Engineer: The target is the MmcQ/YjbR family DNA-binding protein from Coprobacillus cateniformis: MKTRQEIITYCLTYQNVYEDYPFSDTNWTCMRHHENHKIFAWIFERNGSIWVNVKGTKGWLDFFREKYKSVVPGYHLSKEHWNSIILDGTVDPKDIEIMIQESYDITLVKRKRK

The starting antibody Fv is: VH: EVQLVQSGAEVKKPGESLKISCRGSGYTSDIHQDGWVRQMPGKGLEWMGIIVPLISLIRYSPSFQGQVTISADKSINTAYLQWSSLKASDTAMYYCARGELSRSEELTRKEYWGQGTLVTVSS VL: DIQMTQSPSSLSASVGDRVTITCRASQSVYLSLNWYQQKPGKTPKLLIYAASYLYSGVPSRFSGSGSGTDFTLTISSLQPEDFATYYCQQSYGISSYSFGQGTKVEIK

The predicted pose of the binder on its target:
């Protein structure tokens, strides 16, 4: 799982989701829930690789950053809530799916108002 | 109109292999998932697994992992369900279903079902 | 794996009755819940997707409600053609799309 189309198609398999381009720069694809319109994945090209930003809980964010050189703090996002997965072939596809699944799950939770 | 046409009914003996097919026709999206559903005689529907052919993604229900093989041939728009060694308990109706994977913000659903393939396994 | 439990297993009702079928998931599936109708000897038909959205061509007497773990299919005025078995199905995530055990609706 390395290409933009592979990740977008994988995300579309989660049902009741859609692909969006919130910026004029179409390099930035986001995957949103139909239910609440929240983003569960950002997909973009950087430095010759596809990157995927996923939301996670602190323990899992830290676990995957430690496990993989190619899992880093979220690019252009809160590093307390997001990781970037660099799709360079070094991250186990099962772990990519786990991280996307967690992001999908936690972005469906109704957020508390500040 | 999209149609899913399944292969014909099968009568088999225990221990024999079998591969059944589900072919799509009409205008269909390249981005779709094909699922297989079992219905044993007089029983309910059981989800067996899916394939997303474009990305070669295959997922099985835990009850069917290791029991069957799901595959596809994109060149002929066909999904397959296969047993290496049939058991009498595999006697059932088998349905295929296709869901289009929509990119659209508008929440819509396009889902199609095959007519079913009756598999009878008896000694 | 997410277990889906329907209630009742069967029911009998008269034409014109309001019929309610419930489905409970073993964990939250949010709005990822579908309802299917299957008539004897026929393929299943999708009725409701995303908990409450009516599939194209389905009569408006069918409606779905609920979220999380508890879901309801309602037939506002039962018709003779509604004699069938009804299934809920969760479609949360990718790894499993488990069905409920079914509810048989008999017309009396």
């Amino acid at each position: 799982m390395k290409t933009r189309q592979e990740i977008i198609t994988y995300c579309l398999t989660y049902q009741n989701v859609y692909e969006d381009y919130p910026f004029s720069d179409t390099n930035w694809t986001c995957m949103r829930h139909h239910e609440n319109h929240k983003i569960f994945a950002w997909i973009f090209e950087r430095n010759g690789s596809i990157w995927v930003n996923v939301k996670g809980t602190k323990g899992w964010l830290d676990f995957f950053r430690e496990k993989y050189k190619s899992v880093v703090p979220g690019y252009h996002l809160s590093k307390e809530h997001w990781n970037s997965i660099i799709l360079d072939g070094t991250v186990d596809p099962k772990d990519i799916e786990i991280m996307i699944q967690e992001s999908y799950d936690i972005t469906l939770v109704k957020r508390k108002r500040k | 109109e999209v149609q899913l046409v399944q292969s014909g009914a099968e009568v088999k003996k225990p221990g024999e292999s079998l591969k059944i097919s589900c072919r799509g026709s009409g205008y269909t999206s390249d981005i779709h998932q094909d699922g297989w559903v079992r219905q044993m005689p007089g029983k309910g529907l059981e989800w067996m697994g899916i394939i997303v052919p474009l990305i070669s993604l295959i997922r099985y229900s835990p009850s069917f992992q290791g029991q069957v093989t799901i595959s596809a041939d994109k060149s002929i728009n066909t999904a397959y369900l296969q047993w290496s060694s049939l058991k009498a308990s595999d006697t059932a109706m088998y349905y295929c279903a296709r869901g289009e994977l929509s990119r659209s913000e508008e929440l819509t659903r396009k889902e199609y079902w095959g007519q079913g393939t009756l598999v009878t396994v008896s000694s | 794996d997410i277990q889906m439990t329907q209630s009742p297993s069967s029911l009998s009702a008269s034409v014109g009755d309001r019929v309610t079928i419930t489905c409970r998931a073993s964990q939250s599936v949010y709005l990822s819940l579908n309802w299917y109708q299957q008539k004897p000897g026929k393929t299943p038909k999708l009725l409701i997707y995303a908990a409450s959205y009516l599939y194209s061509g389905v009569p408006s007497r069918f409606s779905g409600s609920g979220s999380g773990t508890d879901f309801t299919l309602t037939i506002s005025s039962l018709q003779p053609e509604d004699f069938a078995t009804y299934y809920c199905q969760q479609s949360y995530g990718i790894s499993s799309y488990s069905f409920g055990q079914g509810t048989k609706v008999e017309i009396k």

Where does it sit?

Analyst: Numbering each chain sequentially, VH meets the target's helical E6–T13 stretch and E97, the Y18–E19 strand, and loop residues N16 and H34. VL covers the target's Y10–Y14, E35 and Y104–L108. Every structure and outcome here is a computed prediction, not a lab measurement.

Engineer: Following VL Y97P, how does binding compare with the start?

Analyst: It is predicted to be worse. This CDR-L3 tyrosine only grazes the target's T13 and Q15, and proline loses even that. VL gains other contacts with Q15, but VL I94 leaves T13, suggesting that proline distorts the loop.

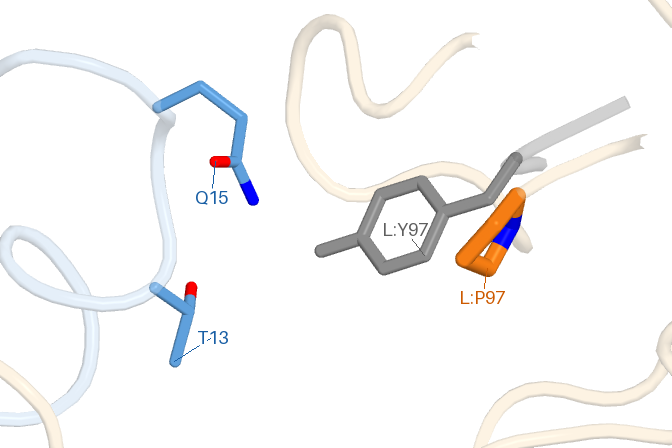
VL Y97P with target T13 and Q15, showing the old side chain in gray, the new in orange and target residues in blue. Each close-up shows one of several predicted models, with close polar atoms joined by dashes; the text follows the consensus of the predictions, so the two can differ.

Engineer: Would VH R103N+L107I with VL Y92F+I94V mature affinity?

Analyst: No, predicted affinity erodes sharply. No reliable placement emerges, so the cause is unresolved. Asparagine cannot keep VH R103's salt bridge to target E19, and phenylalanine lacks VL Y92's hydroxyl, a likely partner for target D105.

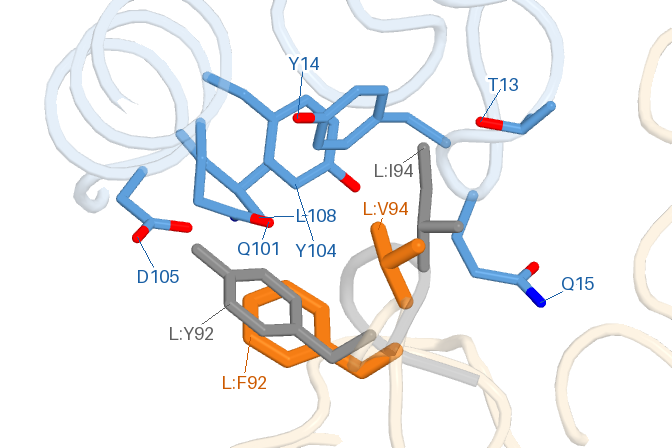
VL Y92F+I94V with target T13, Y14, Y104 and D105.

Engineer: Does VL I94F+Y97F improve recognition?

Analyst: No, modelled recognition is far worse, and the complex is uncertain. VL I94 nestles against the target's Y10, T13 and Y14, where a ring may fit poorly, but neither mutation is isolated.

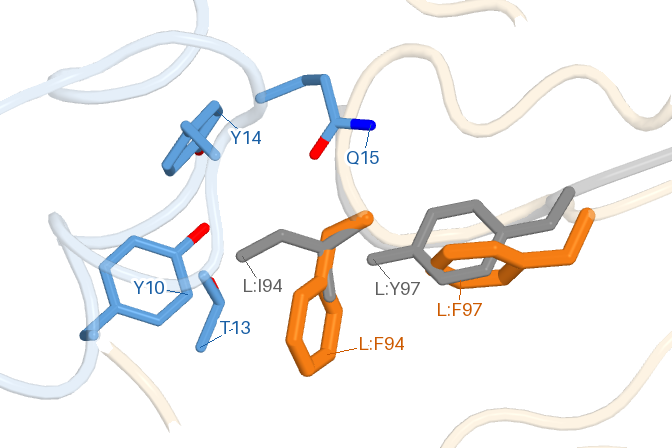
VL I94F+Y97F with target Y10, T13, Y14 and Q15.

Engineer: How does binding compare after VL S91D?

Analyst: It is predicted to be better, making this the baseline. Serine skims target Q15, whereas aspartate rests against it. VL Y97 gains a hydrogen bond to Q15, VH R109 gains one to target N16, and VH L57 reaches T13. The benefit may lie in organizing these neighbours.

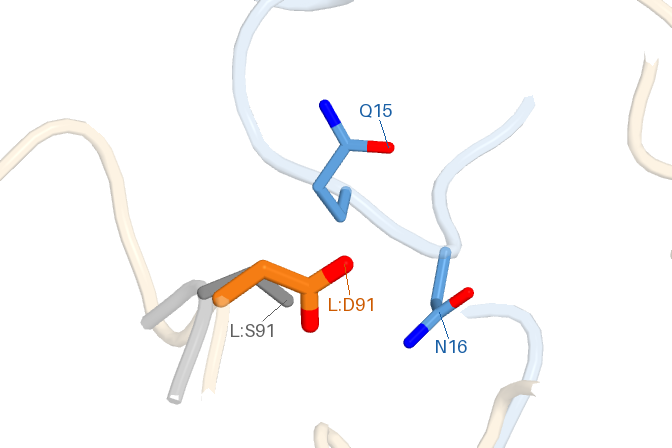
VL S91D with target Q15 and N16.

Engineer: Would VH I50L+R103D+E106H with VL I94F mature affinity?

Analyst: No, expected affinity falls steeply, with no dependable geometry to inspect. VH I50 and E106 have only marginal contacts to lose. Aspartate at VH 103 could repel target E19, and VL I94 changes too, so blame remains open.

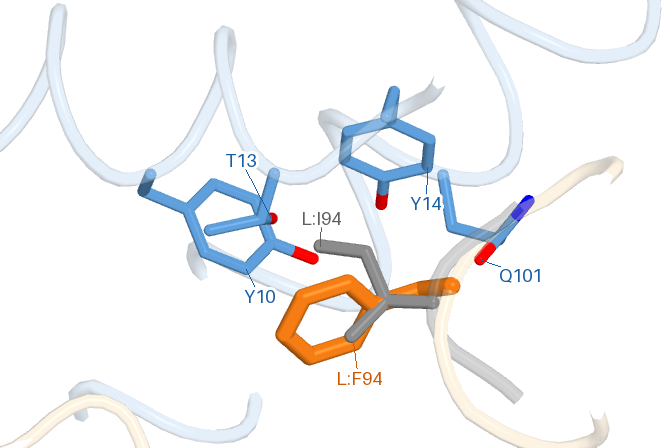
VL I94F with target Y10, T13, Y14 and Q101.

Engineer: Does VH E105R with VL G93N improve recognition?

Analyst: Yes, predicted recognition improves, and both join the baseline. In CDR-H3, arginine keeps glutamate's contact with target Y18 and backbone hydrogen bond to H34. In CDR-L3, asparagine replaces glycine's faint contacts with a hydrogen bond to target Q101. VL Y92 also reaches Q101 and VL Y30 reaches D105, while CDR-H2 loses some packing. Either mutation could be responsible.

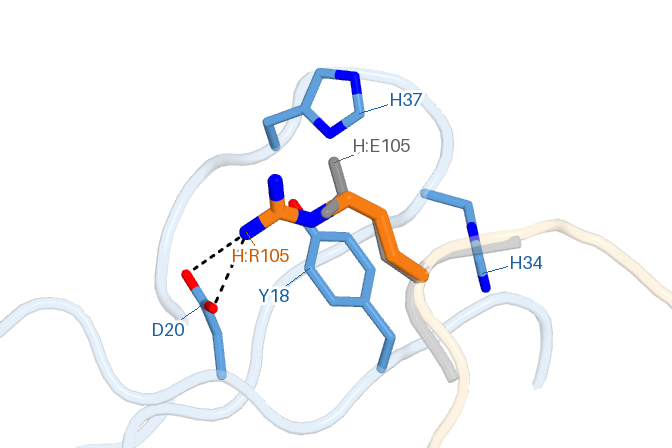
VH E105R with target Y18, D20, H34 and H37.

Engineer: How does VL Y92D compare with that baseline?

Analyst: It is predicted to bind worse. Tyrosine lies against the target's Q101 and D105 and hydrogen-bonds to both. Aspartate holds neither, and VL Y30 also loses D105. A short acid probably suits this acidic spot poorly.

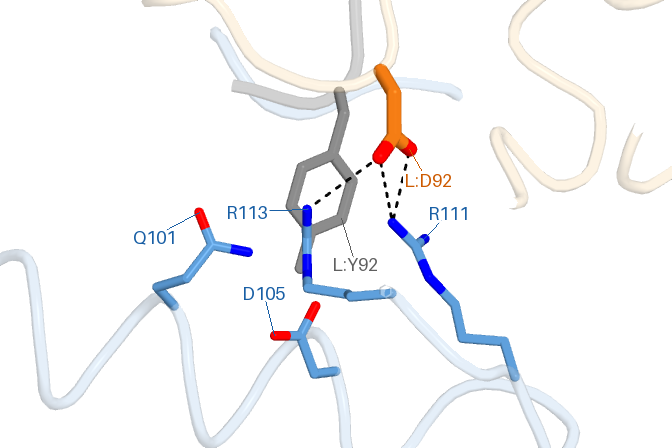
VL Y92D with target Q101, D105, R111 and R113.

Engineer: Would VH S102V with VL L31R mature affinity?

Analyst: No, computed affinity stays flat, so neither is kept. Valine, like serine, only brushes the target's L12 and V17. In CDR-L1, arginine gives up leucine's packing against target E35 without forming the salt bridge their charges might suggest.

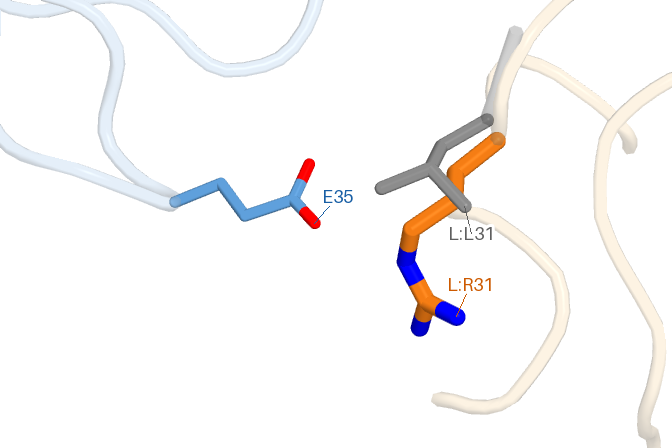
VL L31R with target E35.

Engineer: Does VH L54K+I55F improve recognition?

Analyst: No, it worsens in the prediction. In CDR-H2, lysine loses leucine's contact with target Q5. Phenylalanine picks up Q5 and keeps E6 and T9, but loses isoleucine's contact with Y10. Aliphatic side chains may fit this helix better.

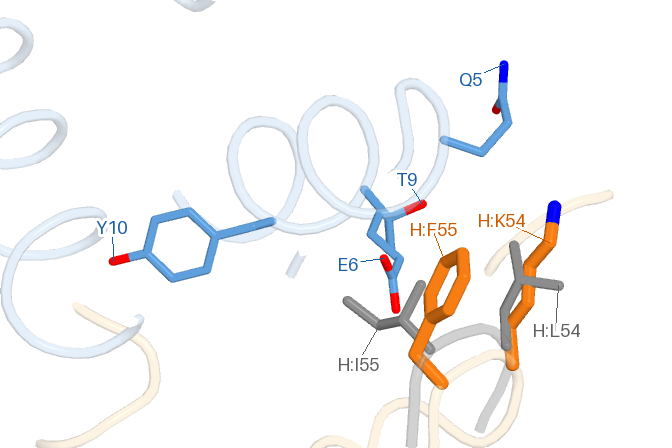
VH L54K+I55F with target Q5, E6, T9 and Y10.

Engineer: Following VH R59W+R105M, how does binding compare?

Analyst: Modelled binding is weaker. Tryptophan trades the salt bridge to target E97 for a hydrogen bond and contact with Y10. Methionine preserves arginine's contacts with target Y18 and H34. The lost charge pair is the visible suspect, though both mutations remove a positive charge.

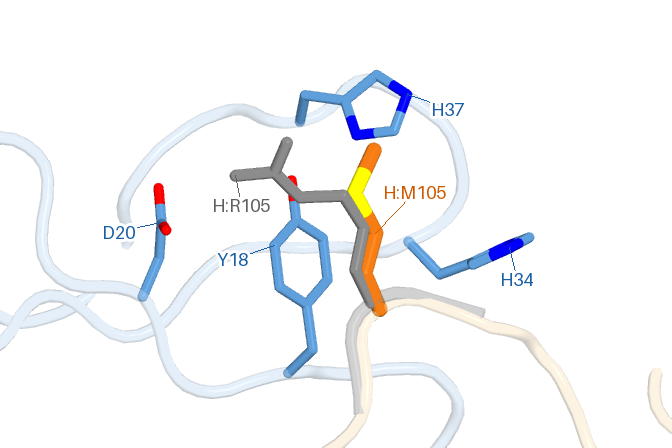
VH R105M with target Y18, D20, H34 and H37.

Engineer: Would VL D91E+Y92Q+N93L+I94F mature affinity?

Analyst: No, predicted affinity drops greatly. Glutamate adds a hydrogen bond to target Q15, and phenylalanine still touches T13. However, glutamine and leucine give up the hydrogen bonds to the target's Q101 and D105, which plausibly loosens CDR-L3 from that helix.

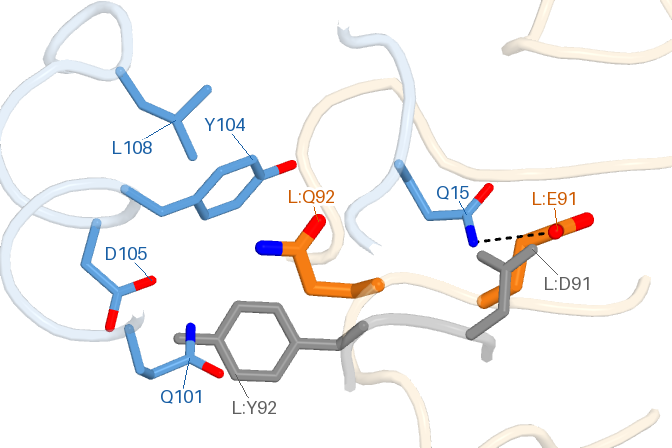
VL D91E+Y92Q with target Q15, Q101, Y104 and D105.

Engineer: Does VH L54T+R105I with VL D91E+Y92D improve recognition?

Analyst: No, computed recognition is much poorer, and the binder shifts. Isoleucine keeps target Y18 and H34, but threonine loses Q5 and glutamate scarcely reaches Q15. VL D92 leaves Q101 and D105 for a salt bridge with target R111, which apparently cannot offset the losses.

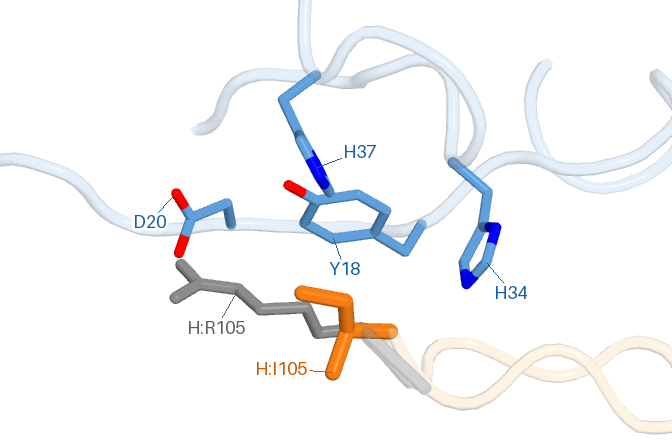
VH R105I with target Y18, D20, H34 and H37.

Engineer: How does binding compare after VH R109K with VL Y30I+S52D+D91S?

Analyst: It is predicted to be better, and all four enter the baseline. In CDR-L2, aspartate turns an idle position into salt bridges with the target's K110 and R113, despite nearby E35. Isoleucine keeps tyrosine's contacts with target D105 and L108, while lysine, like arginine, only grazes Q15. The restored VL S91 hydrogen-bonds to Q15, as does VL N34, replacing VL Y97's bond. The salt bridges are an appealing explanation, but are not isolated.

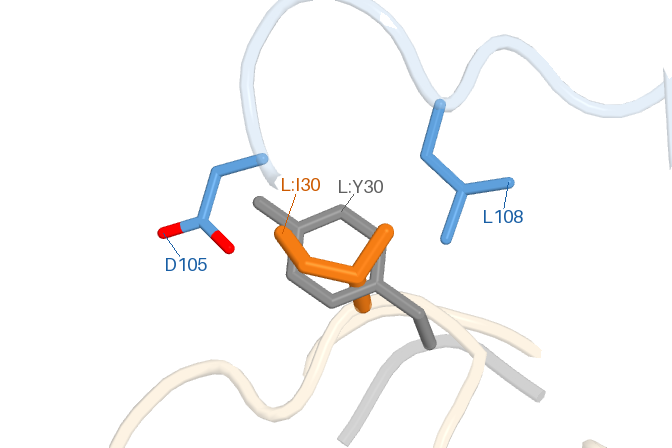
VL Y30I with target D105 and L108.

Engineer: Would VH S104G with VL Y53R+Y92F+Y97G mature affinity?

Analyst: No, expected affinity erodes severely. Each position loses hydrogen bonding to the target: VH 104 to H34, VL 53 to E35 and R113, VL 92 to D105, and VL 97 to T13's backbone. Arginine may also be unwelcome near R113, but the individual costs are unknown.

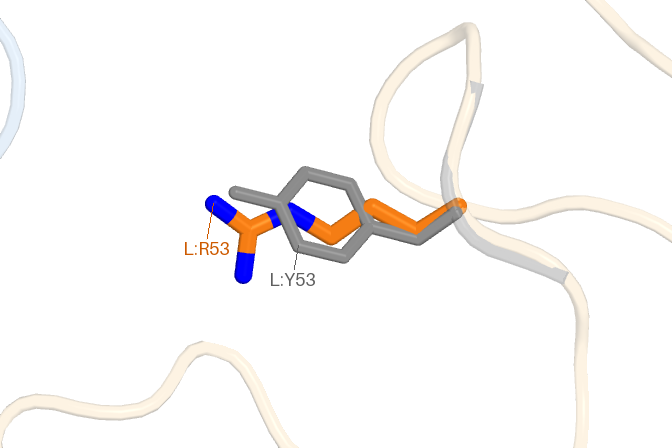
VL Y53R, with the old binder laid onto the new pose and no target residue close enough to draw.

Engineer: Does VL Y92L improve recognition?

Analyst: No, predicted recognition is about unchanged, so tyrosine stays. Leucine only brushes the target's Q101 and D105, while VL N93 gains a hydrogen bond to target Y14. That may compensate, and tyrosine's hydrogen bond appears dispensable here.

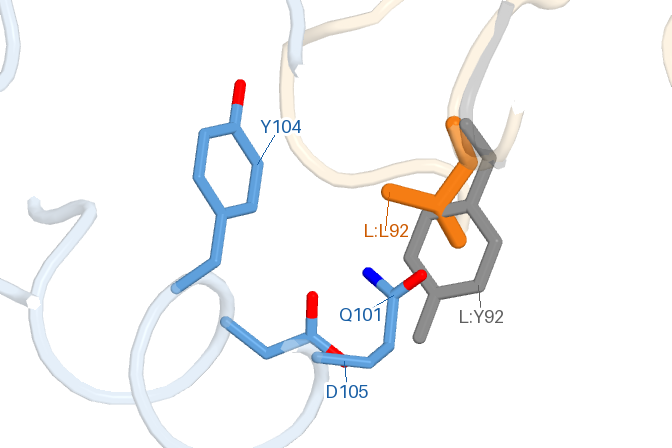
VL Y92L with target Q101, Y104 and D105.

Engineer: Which design is best overall?

Analyst: The one carrying VH E105R+R109K and VL Y30I+S52D+G93N. It has a confidently modelled interface and is predicted to bind far better than the start: VH: EVQLVQSGAEVKKPGESLKISCRGSGYTSDIHQDGWVRQMPGKGLEWMGIIVPLISLIRYSPSFQGQVTISADKSINTAYLQWSSLKASDTAMYYCARGELSRSRELTKKEYWGQGTLVTVSS VL: DIQMTQSPSSLSASVGDRVTITCRASQSVILSLNWYQQKPGKTPKLLIYAADYLYSGVPSRFSGSGSGTDFTLTISSLQPEDFATYYCQQSYNISSYSFGQGTKVEIK

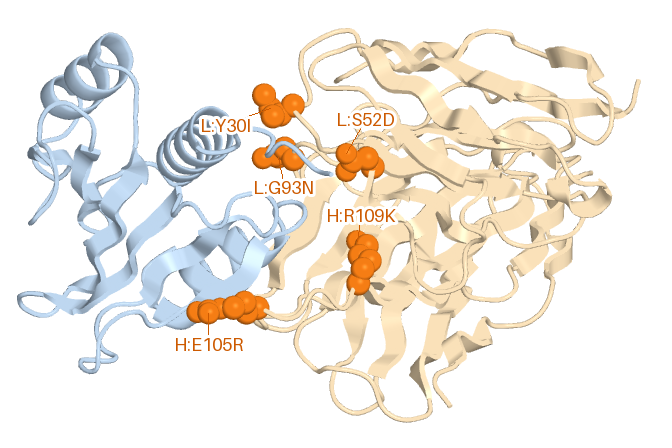
The final complex, with the target pale blue, the binder pale orange and side chains that differ from the start as orange spheres.

Engineer: What does this target want from a binder?

Analyst: The predictions favor complementary charges: arginines at VH 59 and 103 for the target's E97 and E19, and aspartate at VL 52 for its K110 and R113. They favor aliphatic side chains at VH 54, 55 and 101 and VL 94 along the Q5–T13 helix, and at VL 30 and 31 against L108. Polar partners complete the site: VL N34 and S91 for Q15, VL N93 for Q101, and VL Y53 for E35 and R113. VH 105 keeps its Y18 contact and backbone bond to H34 with varied side chains, and VL 92 accepts tyrosine or leucine.

They disfavor aspartate at VL 92 and proline at VL 97. Every variant replacing VH R103 or VL I94 is predicted to be far worse, so both are safer kept, though neither is ever changed alone.